# Variants of a minibinder against a Bacillales FeS cluster biogenesis protein

The binder covers one face of a helix near the N-terminus of its target, a Bacillales FeS cluster biogenesis domain-containing protein. Alanines lie between aromatic and charged side chains on this face, with loops and strands alongside.

Target sequence: MIITPYAAARLSWMIADEPDADKLGIRLIMTTTGCGSYTYSIAITEKDESDRELDVRGIRLFYKHTEEDQLAGILIDCDAATNRFSISHSLPLQTDCPHIN

Starting binder, 85 residues: GIKRMYLSMVAKGGDDVYAFMKRVGNILKMMVFLVTPGRIRSRAVTLKVPPEEDVVRLSIELTKRIAREAFGVELKNKPKVEEEQ

Backbone model:
Amino acid sequence: MIITPYAAARLSWMIADEPDADKLGIRLIMTTTGCGSYTYSIAITEKDESDRELDVRGIRLFYKHTEEDQLAGILIDCDAATNRFSISHSLPLQTDCPHIN
Amino acid sequence: GIKRMYLSMVAKGGDDVYAFMKRVGNILKMMVFLVTPGRIRSRAVTLKVPPEEDVVRLSIELTKRIAREAFGVELKNKPKVEEEQ
Repeated sequence: MIITPYAAARLSWMIADEPDADKLGIRLIMTTTGCGSYTYSIAITEKDESDRELDVRGIRLFYKHTEEDQLAGILIDCDAATNRFSISHSLPLQTDCPHIN
Repeated sequence: GIKRMYLSMVAKGGDDVYAFMKRVGNILKMMVFLVTPGRIRSRAVTLKVPPEEDVVRLSIELTKRIAREAFGVELKNKPKVEEEQ
């Protein structure tokens, strides 16, 4: 897993601005689309009892044991112009939907 | 005036430095980050500023000072500044 420099700084700032910052990390949430493709989103949350923990550029990542192999190919980036996070794999999980843009 | 902004700067060694700032009344809260390949280092500062203070200039100067004093790095003199909502 890779978190780009600005993404890491932005996540660190967002976590540090929360009241219980020392308990917080990130979780990746996979959501399916109507075209059979998948998207990931980032949640800032506390660790669950069943979670495993990984440190990526000083960011705590909470994940389930069953997700461990999927994490290796993930890239977390943030567009400095819009401050929107993007999460991708090293091999894109794209489909041939009619909606290309 | 400006309530939230961020700065992007680069250390002479090539590492990225980011600073985030928010202002609530006469209180400026700022956090400066040095991002290296293996980790993030950070320093937070909170200070009282008068309403007329040029917070952009102040934030740039504080970021340079913190980088030098807390992280031991010298920043290149080309800040990118973005105001936030």

All structures and binding effects here are computed predictions, not laboratory measurements. Each swap alters the binder, and the baseline is the best design so far.

1. E84Q replaces a strand 5 glutamate that forms a salt bridge with target Arg10. The binder is predicted to show a large loss in affinity relative to the starting baseline. No reliable pose emerges, plausibly because a neutral amide cannot supply the charge pairing.

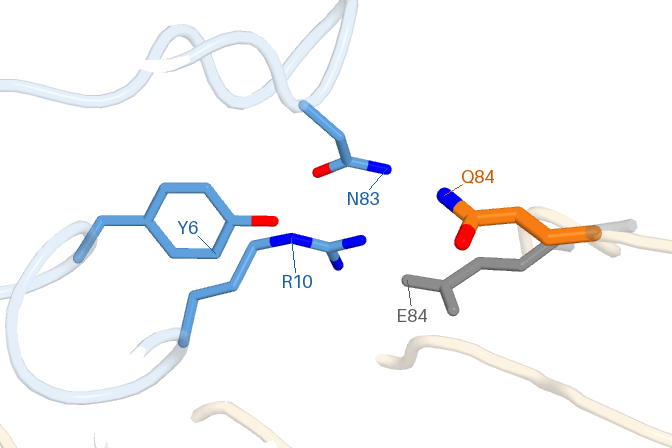
E84Q near target Tyr6, Arg10 and Asn83, with the old side chain gray, the new one orange and target residues blue. Throughout, dashed lines are the polar contacts of just the one model drawn; some don't hold up in repeat predictions, and the text doesn't count them.

2. Y18M, V35L and I40E change residues that touch target Pro5, Tyr6 and Ala9 (Tyr18), Pro5 and Arg57 (Val35), and Ala8 and Arg57 (Ile40). The modelled binder holds on far more loosely than the baseline, without a settled position. Ring loss or added charge could be responsible.

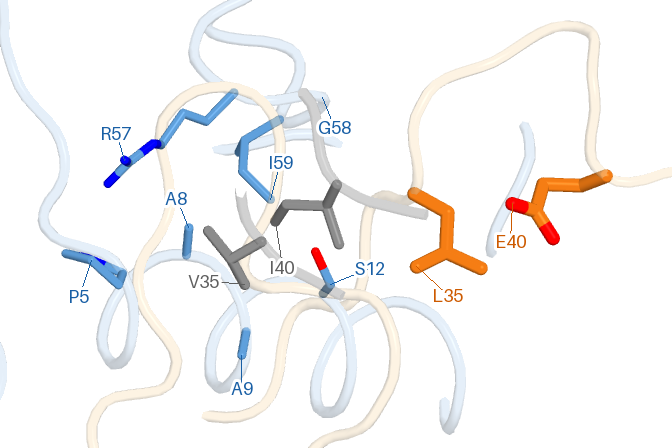
I40E and V35L, overlaid on the earlier pose, near target Pro5, Ala8 and Arg57.

3. Y6F removes the hydroxyl from binder Tyr6 on strand 1, which lies against the target's own Tyr6 and hydrogen-bonds to its Ala80 backbone. The predicted grip is about unchanged. Ring packing survives while the hydrogen bond and some packing elsewhere disappear, so the hydroxyl seems dispensable here. The baseline keeps tyrosine.

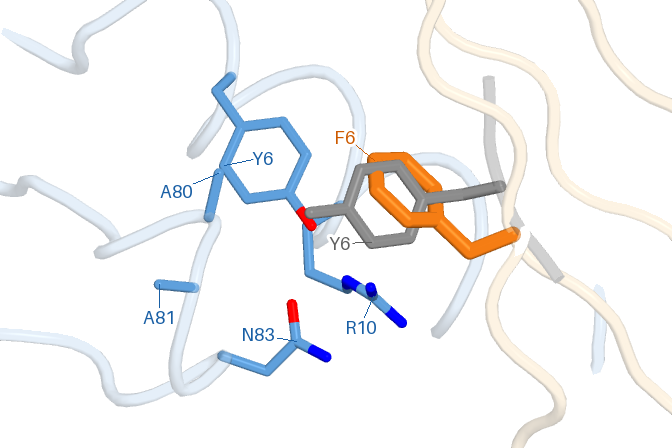
Y6F near target Tyr6, Ala80 and Asn83.

4. Y18L, R39W and I40D replace the ring over target Pro5, Tyr6 and Ala9, an arginine grazing Arg57, and the isoleucine against Ala8 and Arg57. This variant's computed binding is far weaker than the baseline's, and its placement is uncertain. Again, ring loss and an acid at position 40 cannot be separated.

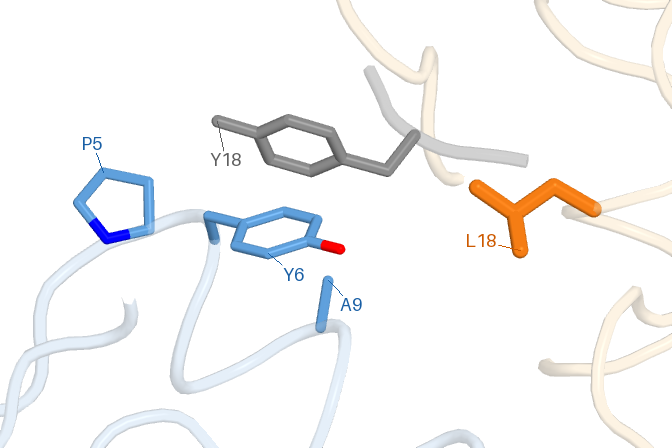
Y18L, overlaid on the earlier pose, near target Pro5, Tyr6 and Ala9.

5. K22Q replaces a strand 2 lysine that lies along target Trp13 and pairs with Asp17. The binder is expected to lose affinity relative to the baseline. It docks unconvincingly, probably for want of the salt bridge.

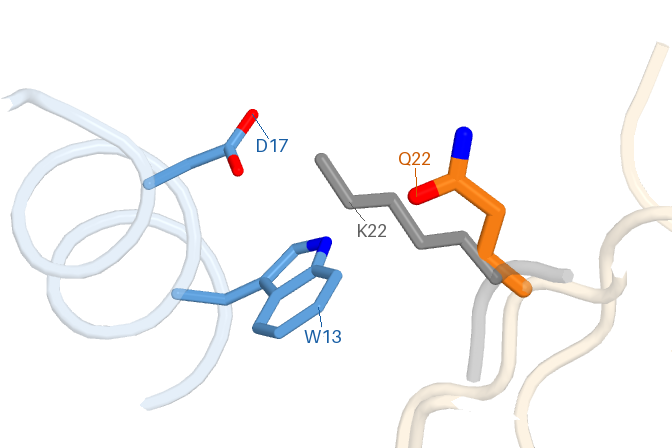
K22Q near target Trp13 and Asp17.

6. K64R changes a helix residue with no persistent target contact. The modelled binder holds on about as tightly as the baseline. Arginine keeps the charge and likewise stays off the interface, and the swap is not retained.

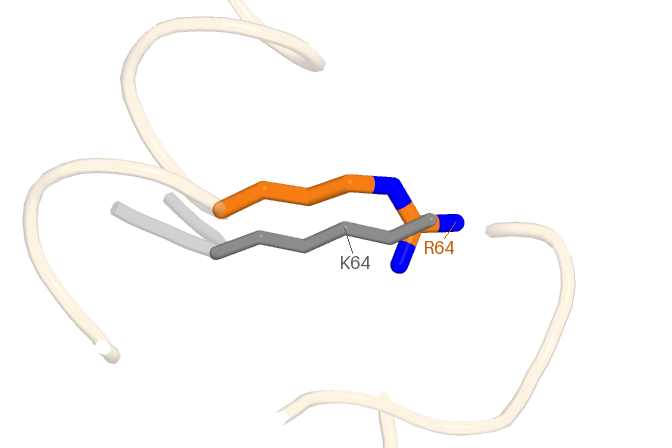
K64R, with no target residue close enough to draw.

7. M31F alters a strand 3 residue resting on target Trp13 and Ala16. The predicted grip stays much as it was. Phenylalanine reaches the same partners, though binder Phe33 loses target Ala9. Either hydrophobic side chain seems to serve, and methionine stays.

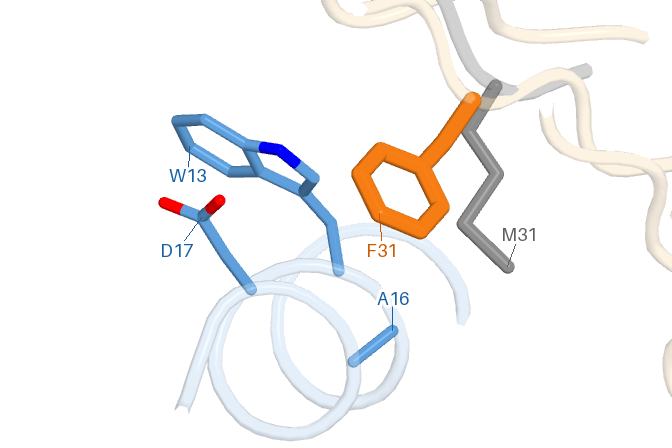
M31F near target Trp13, Ala16 and Asp17.

8. E82Y replaces a strand 5 glutamate with no lasting target contact. Computed binding is far stronger, and this variant becomes the baseline. Tyr82 lies against target Ala81, and binder Tyr6 gains a hydrogen bond to target Asn83. The ring probably extends the interface over this loop.

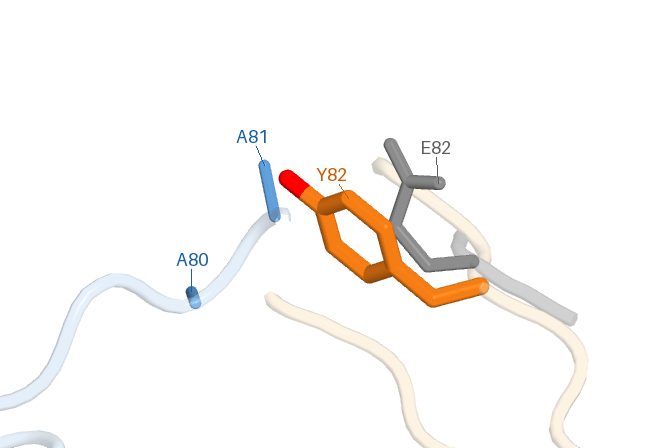
E82Y near target Ala80 and Ala81.

9. F20Y adds a hydroxyl to the strand 2 ring nestled among target Tyr6, Ala9, Arg10 and Trp13. Predicted affinity falls far below the baseline's. There is no dependable pose, suggesting that this site cannot accommodate a polar tip.

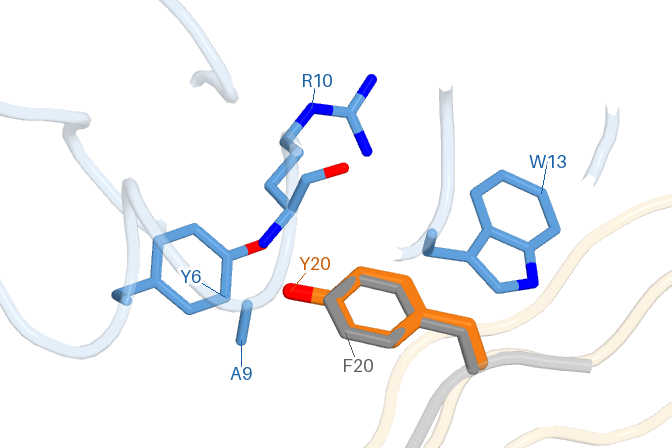
F20Y among target Tyr6, Ala9, Arg10 and Trp13.

10. Y6L replaces the tyrosine that now contacts target Tyr6 and Asn83 and hydrogen-bonds to Ala80 and Asn83. The modelled binder holds on more loosely than the baseline. Leucine touches only target Tyr6, and the lost reach and hydrogen bonding probably explain the drop.

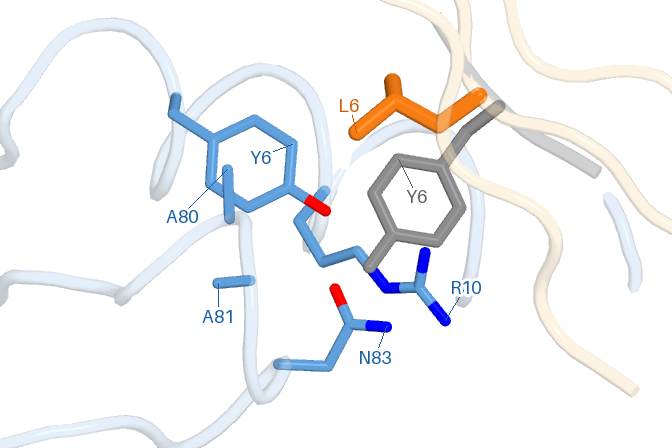
Y6L near target Tyr6, Ala80 and Asn83.

11. R4N, Y18E and E84D alter, respectively, a salt bridge to target Asp17, the ring over Pro5, Tyr6 and Ala9, and the bridge to Arg10. The predicted grip loosens greatly, leaving no trustworthy pose. Lost charge, an acid on a nonpolar patch and aspartate's shorter reach could each contribute.

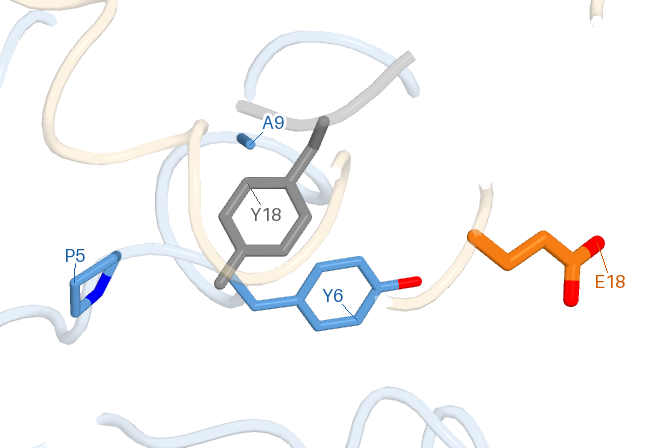
Y18E, overlaid on the earlier pose, near target Pro5, Tyr6 and Ala9.

12. R4H, F20R and Y82F change a partner of target Asp17, the ring between target Tyr6 and Trp13, and the ring on target Ala81. Computed binding is far weaker than the baseline's, with no clear docking. Burying a charge at position 20 is a likely cause, though it is not tested alone.

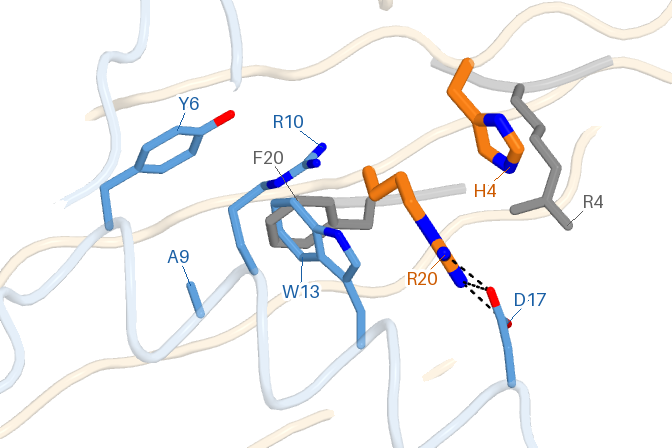
F20R and R4H near target Tyr6, Ala9, Arg10, Trp13 and Asp17.

13. Y82V puts a short, branched side chain in place of the ring on target Ala81. The binder is predicted to show a large loss in affinity against the baseline. Valine makes no sustained contact and binder Tyr6 loses target Asn83, suggesting that Tyr82 also supports that interaction.

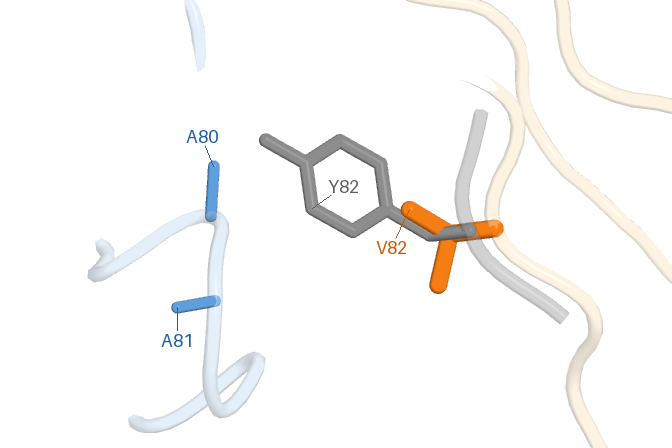
Y82V near target Ala80 and Ala81.

14. F20A leaves a methyl where the ring meets target Tyr6, Ala9, Arg10 and Trp13. The modelled binder holds on far more loosely than the baseline. Its position is poorly defined, presumably because alanine leaves the middle of the interface unfilled.

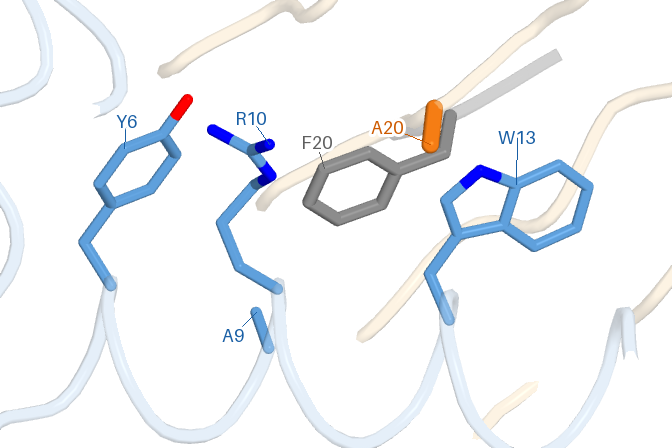
F20A among target Tyr6, Ala9, Arg10 and Trp13.

15. Y6Q, K29Y and V35W alter the tyrosine engaging target Tyr6, Ala80 and Asn83, a lysine brushing Trp13, and a valine on Pro5. The predicted grip loosens sharply. Gln6 hydrogen-bonds to the tyrosine's former partners, Tyr29 skims target Trp13, and Trp35 meets target Pro5. Lost ring packing or tryptophan's bulk may be the cost.

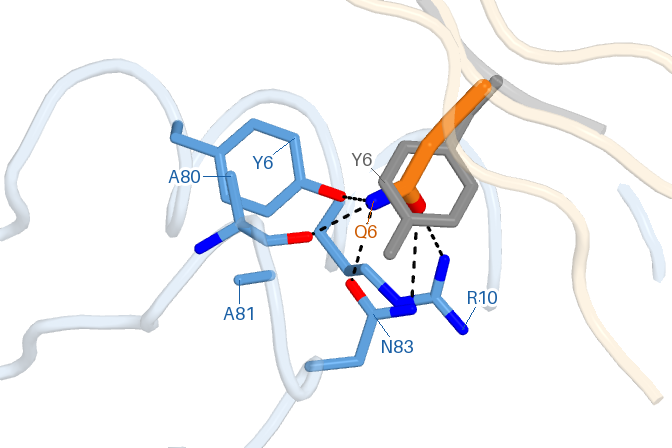
Y6Q near target Tyr6, Ala80 and Asn83.

16. K22W replaces the lysine that runs along target Trp13 to Asp17. Computed binding is far weaker than the baseline's. Tryptophan touches Asp17 without a salt bridge and leaves Trp13, which binder Arg4 now contacts. As with glutamine, the missing positive charge probably matters.

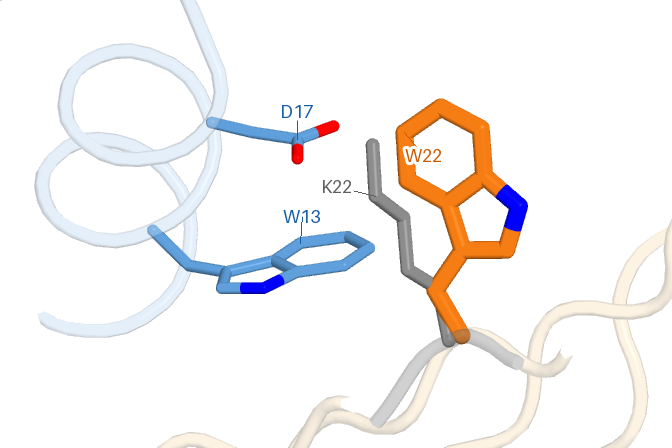
K22W near target Trp13 and Asp17.

17. I40M changes the strand 4 isoleucine, which in this baseline rests on target Ala9. The binder is predicted to gain affinity and becomes the baseline. Methionine covers target Ala8 as well as Ala9, probably because its longer, flexible chain spreads over these small residues.

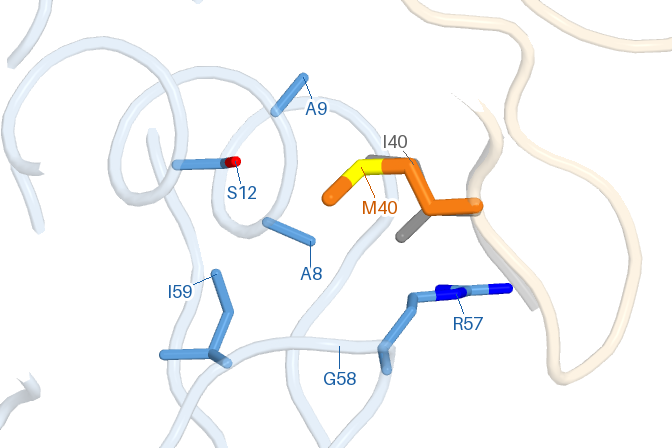
I40M near target Ala8, Ala9, Ser12 and Arg57.

18. D16P, P37E and R39S change peripheral residues: Asp16 grazes target Pro5, while Pro37 and Arg39 graze target Arg57. The modelled binder holds on more tightly than the baseline, and all three are kept. Pro16 settles against Pro5, while Glu37 and Ser39 still scarcely reach Arg57. Nonpolar packing or a more negative charge near that arginine may help, but their shares are unresolved.

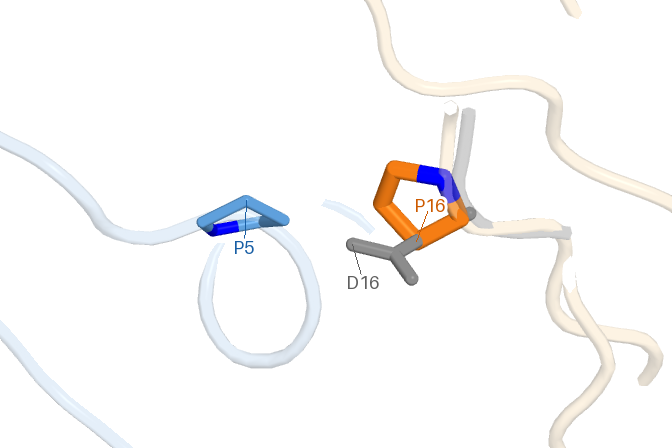
D16P near target Pro5.

The best design is the trial 18 variant, carrying D16P, P37E, R39S, I40M and E82Y. It is predicted to bind far better than the start, with a confidently modelled interface.

Final sequence: GIKRMYLSMVAKGGDPVYAFMKRVGNILKMMVFLVTEGSMRSRAVTLKVPPEEDVVRLSIELTKRIAREAFGVELKNKPKVYEEQ

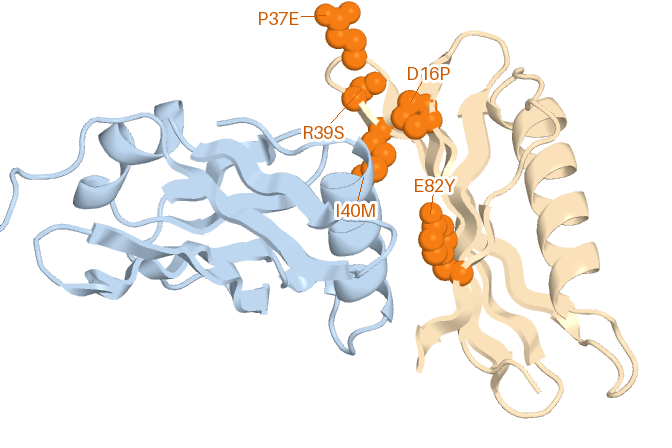
The final complex, with the target pale blue, the binder pale orange and side chains that differ from the start as orange spheres.

Against this target, the predictions favor a sheet that lays hydrophobic side chains across the helix. At its center, binder Phe20 fits among target Tyr6, Ala9, Arg10 and Trp13, where neither tyrosine nor alanine substitutes. Binder Tyr18, Phe33 and Val35 surround it, though none is varied alone. Position 31 accepts methionine or phenylalanine, and position 40 prefers methionine to isoleucine.

Beside the target's Ala80, Ala81 and Asn83, the models favor aromatic rings at binder positions 6 and 82, with tyrosine at both in the best design. They also favor complementary charges: binder Lys22, accompanied by Arg4, facing target Asp17, and binder Glu84 facing target Arg10. At the rim, binder Pro16, Glu37 and Ser39 are supported only as a group.

The predictions argue against neutralizing Lys22 or Glu84 and against trading the rings at 6, 20 or 82 for smaller aliphatic side chains. Removing Tyr18 or placing an acid at 40 also looks unfavorable, although that evidence comes only from combined swaps.